Target, a CARD domain-containing protein from Carangaria: MASKNLASVRTDFIDSVSEPLLHKLLDKLLECKVVTQDELEDAGTQKTRADKARVVINTVLRKGPKACAALIAALCEEDQCLSTKLKLM

Starting nanobody: QVQLVESGGALVQPGGSLRLSCAASGFTSPILVARWYRQAPGKEREWVAGMLVSKGRTSYEDSVKGRFTISRDDARNTVYLQMNSLKPEDTAVYYCNVLSDNDYWGQGTQVTVSS

Co-folded model of the target and the binder:
């Protein structure tokens, strides 16, 4: 299950994702219509990288398997090292 | 109906080779990532290899690097795992997994490496 797979690495994702990567992921998720402009802006109001990462992954997990698959694929595309380390590749 | 059908599992001697196939059908959304997992008796299922389909980019579990190769034939909508230099430790049921609009799993195919 894409949702279960992503949920299992939630902490590691939050700890490892850079702010530039988060911006790239959000742009792709908006492009795919997985997140709304409001959700992108909400992530943007977070003061720390980790809180931004939490908002991103929590939003995606809440939206279900198709949203989770989109984030996983975007991560695989944008950061092979991290996606391999997280066993999402 | 989405289907993944694995084939190619067999009994082979150590040092031998096998190619596993995973035929995908019934998908209406693009396949984004293709993967192989395996499960040995009494152990948890473990990730073996993965491919980002759009870029052809691959990654592997350390214990199989240099011996196993994941590949895909777009024309046949089939994912492969070429397994070379097989060891008894590779004995497991091998599962195909694809990421599309969700994760999908095949039924598994048995690989046994034994004298």
């Amino acid at each position: 299950m894409a949702s279960k797979n992503l949920a299992s690495v939630r902490t590691d994702f939050i700890d490892s994702v850079s702010e530039p990567l988060l911006h790239k992921l959000l742009d792709k998720l908006l492009e795919c219509k997985v997140v709304t402009q409001d959700e992108l802006e909400d992530a943007g109001t977070q003061k720390t990288r980790a809180d931004k990462a939490r908002v991103v992954i929590n939003t995606v997990l809440r939206k279900g398997p198709k949203a989770c698959a989109a984030l996983i694929a975007a991560l695989c595309e944008e950061d092979q090292c991290l996606s391999t380390k997280l066993k999402l590749m | 109906q989405v289907q993944l059908v694995e084939s190619g599992g067999a009994l082979v001697q150590p040092g031998g080779s096998l190619r596993l196939s995973c035929a995908a059908s019934g998908f209406t959304s693009p396949i984004l990532v293709a993967r192989w997992y395996r499960q040995a008796p009494g152990k948890e299922r473990e990730w073996v290899a993965g491919m980002l389909v759009s870029k052809g980019r691959t990654s592997y579990e350390d214990s199989v690097k240099g011996r196993f190769t994941i590949s895909r034939d777009d024309a046949r909508n089939t994912v492969y795992l070429q397994m070379n230099s097989l060891k008894p430790e590779d004995t497991a049921v091998y599962y195909c997994n694809v990421l599309s609009d969700n994760d999908y799993w095949g039924q598994g195919t048995q690989v046994t490496v034994s004298s």

The site comprised target helix residues Ala2, Asn5, Pro65, Lys66, Ala69, Ile72, Ala73, Cys76, Glu77, Gln80 and Thr84, with loop residues Met1, Lys87, Leu88 and Met89. Numbering ran sequentially along each chain, not by an antibody scheme. All structures and binding outcomes were computed, and none was measured. Each round tested one binder swap against the parent, the best design up to then.

In round 1, the p.Asn102Asp variant was predicted to bind more tightly than the parent. Both CDR3 side chains hydrogen-bonded to the backbone of target Ala2 and rested against target Pro65, so contacts did not explain the gain. A negative charge may have suited the nearby amino terminus of the target. The swap was carried forward.

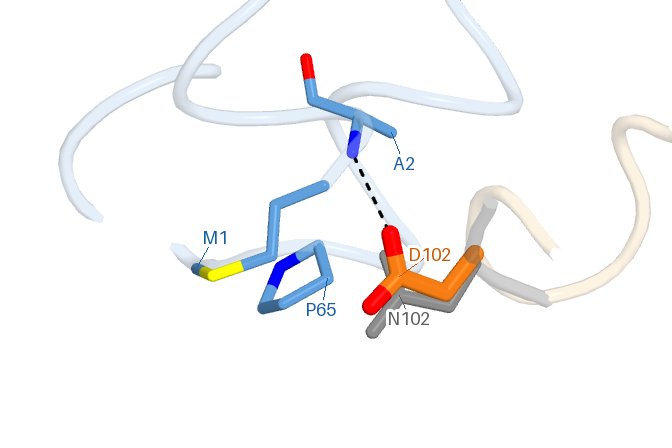
p.Asn102Asp beside target Met1, Ala2 and Pro65, with the old side chain gray, the new one orange and target residues blue. Each close-up shows one of several predicted models, with close polar atoms joined by dashes; only those that persist from model to model count as bonds in the text.

In round 2, p.Asp102Phe greatly weakened predicted affinity. The ring lay against target Pro65 and Lys66 but could not hydrogen-bond to target Ala2, and binder Lys55 lost its salt bridge to target Glu77. Nonpolar packing seemed a poor substitute for the polar contact.

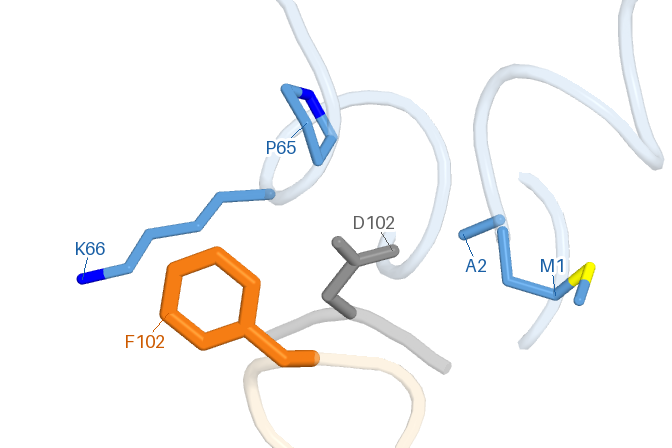
p.Asp102Phe beside target Met1, Ala2, Pro65 and Lys66.

In round 3, p.Val33Thr shifted modelled binding sharply for the worse. The CDR1 valine had packed against target Met89, whereas threonine only grazed target Cys76. As the two are similar in size, the hydroxyl was probably unsuited to these nonpolar neighbors.

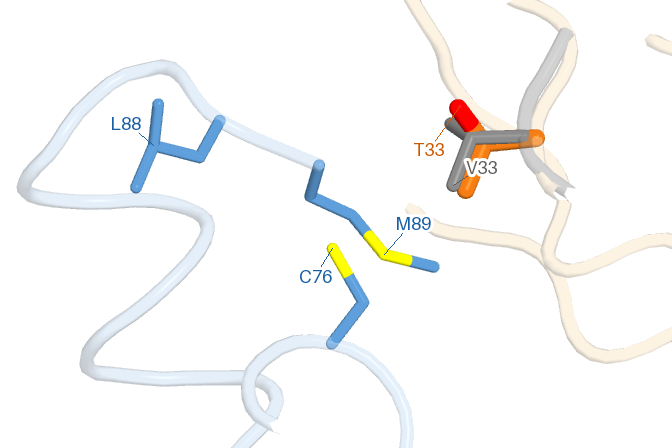
p.Val33Thr beside target Cys76, Leu88 and Met89.

In round 4, the p.Gly56Ser variant was predicted to bind about as tightly as the parent, and was not kept. Neither residue held a steady contact with the target from this CDR2 position. The salt bridge from binder Lys55 to target Glu77 disappeared, which suggested it was dispensable.

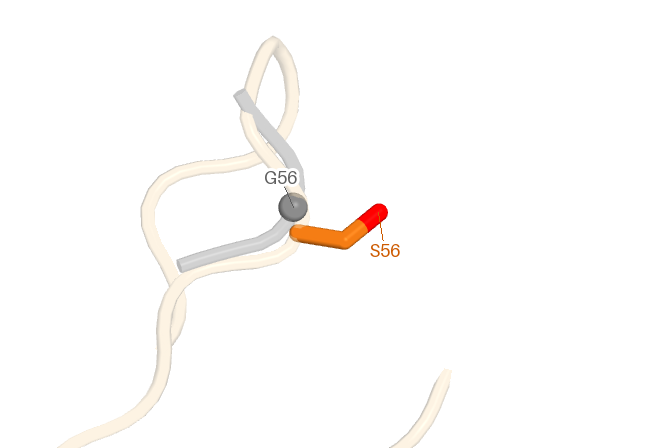
p.Gly56Ser, with no target residue near enough to draw.

In round 5, p.Gly50Pro cut predicted affinity severely. Proline pressed against target Met89, which the CDR2 glycine had only brushed, but binder Trp47 lost its hydrogen bond to that residue's backbone and binder Leu52 no longer packed on it. The rigid ring may have crowded Met89 or distorted the binder strand.

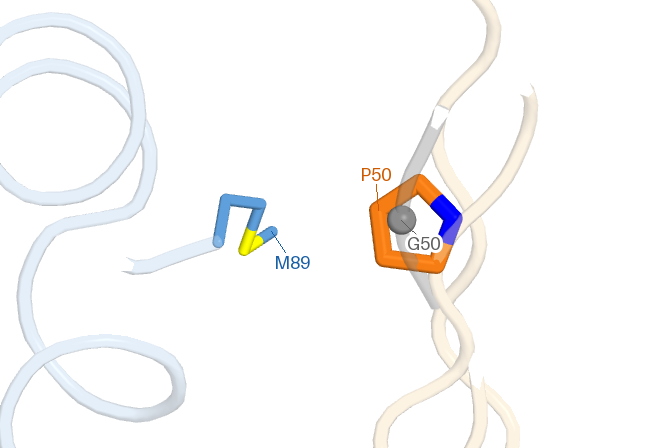
p.Gly50Pro beside target Met89.

In round 6, p.Arg35Lys, when placed in the parent, shifted modelled binding very unfavorably. Both CDR1 side chains packed against target Met89, but the hydrogen bond moved from the backbone of target Leu88 to that of Lys87. Positive charge alone appeared insufficient, and arginine's reach and broad guanidinium group probably mattered.

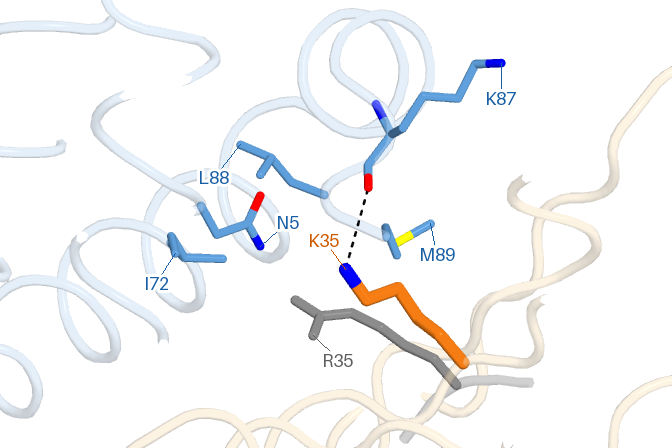
p.Arg35Lys beside target Asn5, Ile72, Lys87, Leu88 and Met89.

In round 7, the p.Leu52Tyr variant was expected to bind about as tightly as the parent, and leucine was retained. Leucine in CDR2 had covered target Cys76, Glu77 and Met89. Tyrosine exchanged Met89 for target Ala73 and added a hydrogen bond to Glu77, while binder Ser59 lost its bond to target Thr84. Gains and losses may have cancelled.

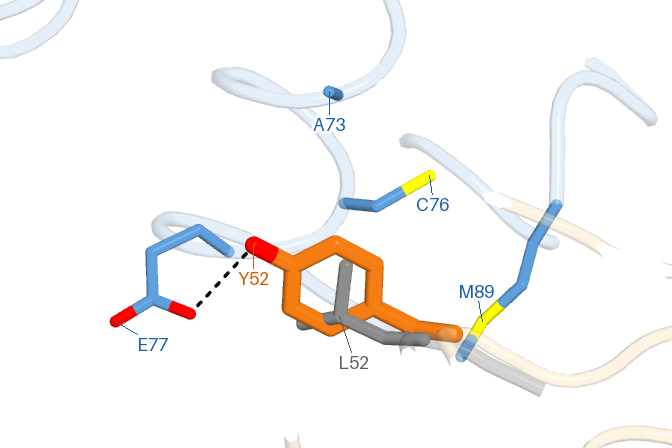
p.Leu52Tyr beside target Ala73, Cys76, Glu77 and Met89.

In round 8, p.Arg35Asp greatly weakened predicted affinity. The variant could not be placed on the target with confidence, so its contacts were unknown. A short, negative side chain was presumably unable to replace arginine as a hydrogen-bond donor to the backbone of target Leu88.

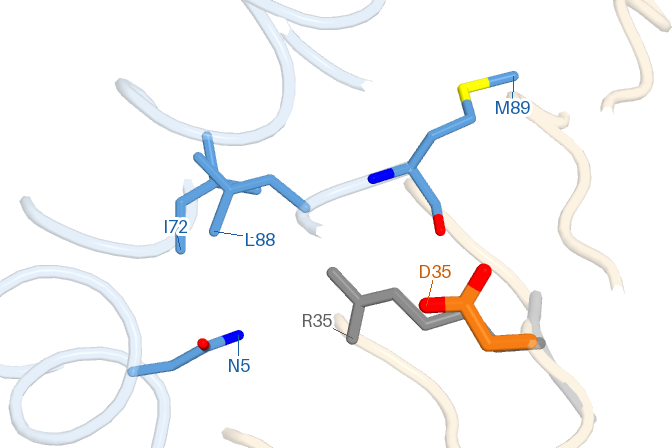
p.Arg35Asp laid onto the parent's pose, beside target Asn5, Ile72, Leu88 and Met89.

In round 9, p.Asp101Ile moved modelled binding far in the unfavorable direction. The CDR3 aspartate had packed against target Lys66 and shared a backbone-to-backbone hydrogen bond with it. Isoleucine only skimmed target Pro65, Lys66 and Ala69. Since that bond did not involve the side chain, the branched residue may have altered the loop's shape, besides removing a negative charge near the lysine.

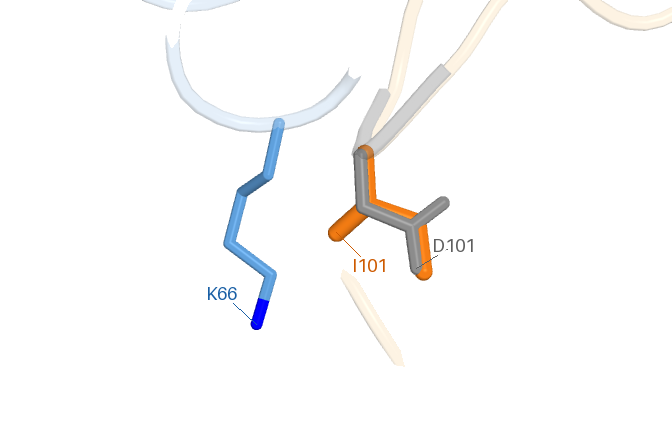
p.Asp101Ile beside target Lys66.

In round 10, the p.Leu99Arg variant was predicted to bind far less tightly than the parent. The CDR3 leucine had sat on target Ala69 and Ile72, and arginine yielded no reliable binding pose. Burying a charge against this nonpolar helix face was the likely cost.

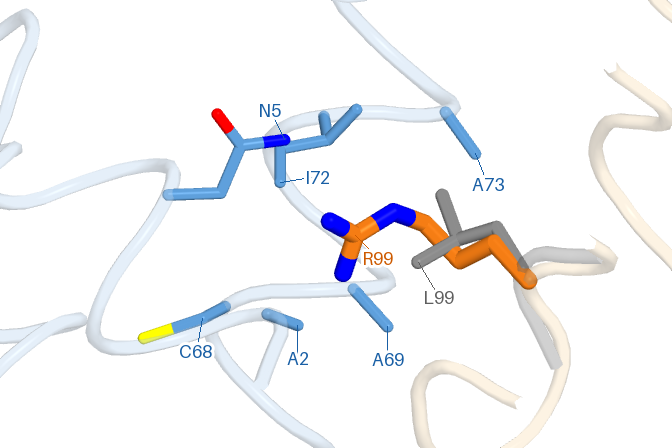
p.Leu99Arg laid onto the parent's pose, with target Ala69, Ile72 and Ala73 among the residues drawn.

In round 11, p.Ser59His lowered predicted affinity by a large margin. The CDR2 serine had hydrogen-bonded to target Thr84. Histidine bonded to target Gln80 instead and packed against it and Met89, while binder Thr58 lost its backbone bond to Gln80 and binder Leu52 lost contact with Met89. The larger ring seemed to disturb its neighbors' fit.

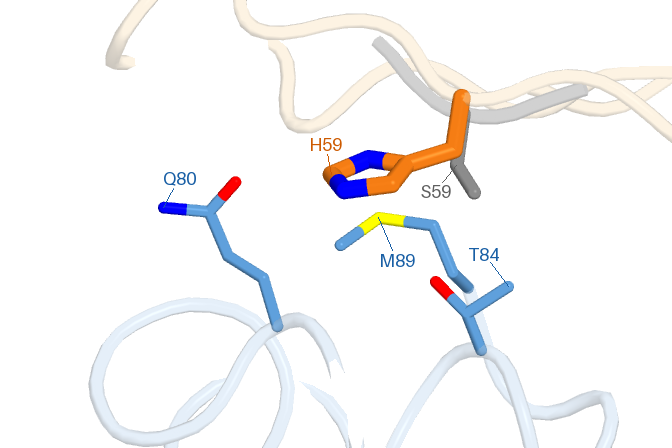
p.Ser59His beside target Gln80, Thr84 and Met89.

In round 12, p.Asp102Gln shifted modelled binding strongly for the worse. Glutamine lost the hydrogen bond to target Ala2 and scarcely reached target Pro65, and adjacent binder Asp101 let go of target Lys66. As asparagine had made the Ala2 bond and phenylalanine had not, the position appeared to need a short polar side chain.

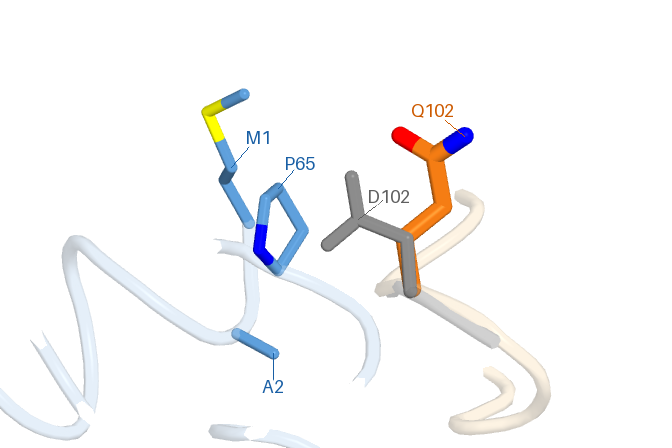
p.Asp102Gln beside target Met1, Ala2 and Pro65.

In round 13, the p.Ser100Ala variant was predicted to bind about as tightly as the parent, and was not adopted. Both CDR3 residues made only glancing contact with target Ala69, so the hydroxyl seemed to contribute little.

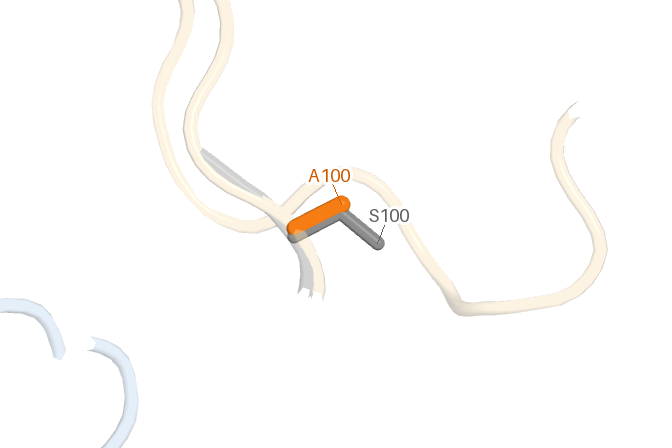
p.Ser100Ala, with no target residue close enough to be shown.

In round 14, p.Leu99Lys greatly reduced predicted affinity. As with arginine, no trustworthy pose emerged. This supported the inference that target Ala69 and Ile72, which leucine had covered, did not accommodate a long, positively charged side chain.

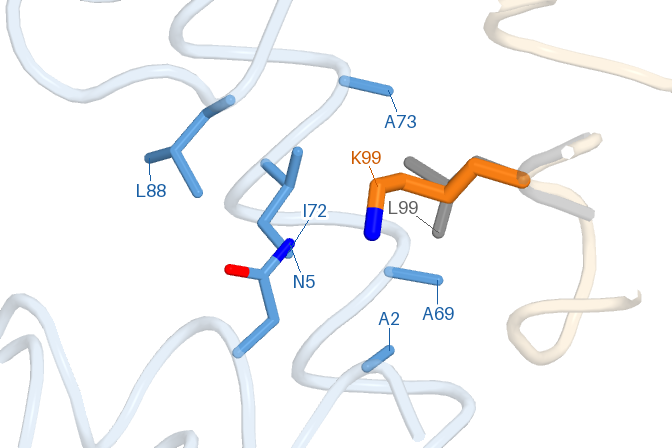
p.Leu99Lys laid onto the parent's pose, with target Ala69, Ile72, Ala73 and Leu88 among the residues drawn.

In round 15, p.Thr58His, when placed in the parent, shifted modelled binding favorably. Both CDR2 residues hydrogen-bonded to target Gln80 through their own backbone, so the effect was probably indirect. Binder Arg35 gained a hydrogen bond to target Asn5, and framework Trp47 of the binder settled against target Lys87 and Met89. Meanwhile, binder Lys55, Arg57 and Ser59 lost polar links to target Glu77, Cys76 and Thr84, respectively. The variant became the parent.

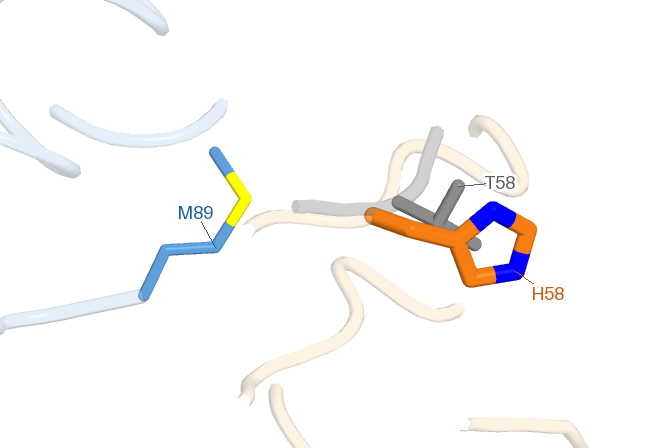
p.Thr58His beside target Met89.

In round 16, the p.Val33Leu variant was predicted to bind more tightly than the parent, and the swap was kept. Leucine preserved valine's packing against target Met89 and extended it to target Cys76, while binder Ser59 regained its hydrogen bond to target Thr84. Taken with the threonine result, this suggested a nonpolar hollow that a longer hydrocarbon side chain filled better.

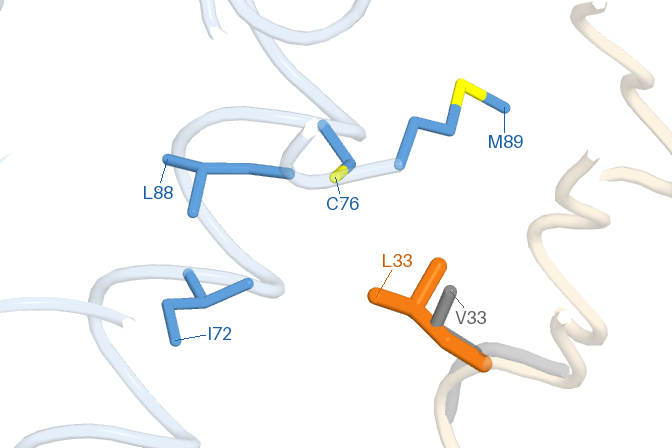
p.Val33Leu beside target Ile72, Cys76, Leu88 and Met89.

The best design overall carried p.Val33Leu+p.Thr58His+p.Asn102Asp. It was predicted to bind far better than the starting nanobody, and its interface was modelled with confidence.

Final sequence: QVQLVESGGALVQPGGSLRLSCAASGFTSPILLARWYRQAPGKEREWVAGMLVSKGRHSYEDSVKGRFTISRDDARNTVYLQMNSLKPEDTAVYYCNVLSDDDYWGQGTQVTVSS

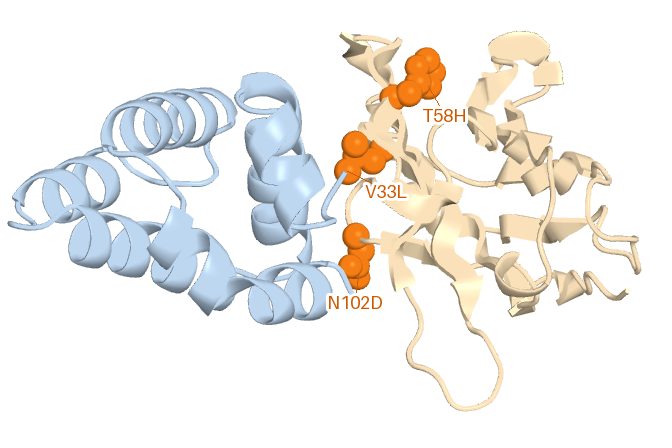
The whole final complex, with the target pale blue, the binder pale orange and the side chains that differ from the start as orange spheres.

Overall, the predictions favored nonpolar cover of the target's helix face: binder Leu99 on target Ala69 and Ile72, and binder Leu33 on target Cys76 and Met89. Near target Leu88 and Met89, they favored arginine at binder position 35 as a hydrogen-bond donor, with small residues at positions 50 and 59. Histidine was preferred to threonine at binder position 58, for less clear reasons. In CDR3, they favored short acidic residues, with Asp101 against target Lys66 and Asp102 bonded to the backbone of target Ala2. Binder Leu32, Trp47, Arg57 and Asp103 also contacted the target but were never varied.

Binder positions 52, 56 and 100 tolerated the swaps tried, without predicted gain. The predictions disfavored positive charge at binder position 99, threonine at 33, lysine or aspartate at 35, proline at 50, histidine at 59, isoleucine at 101 and longer side chains at 102. Added contacts did not by themselves improve predicted binding, particularly where the backbone hydrogen bonds to target Ala2, Gln80, Leu88 or Met89 were lost.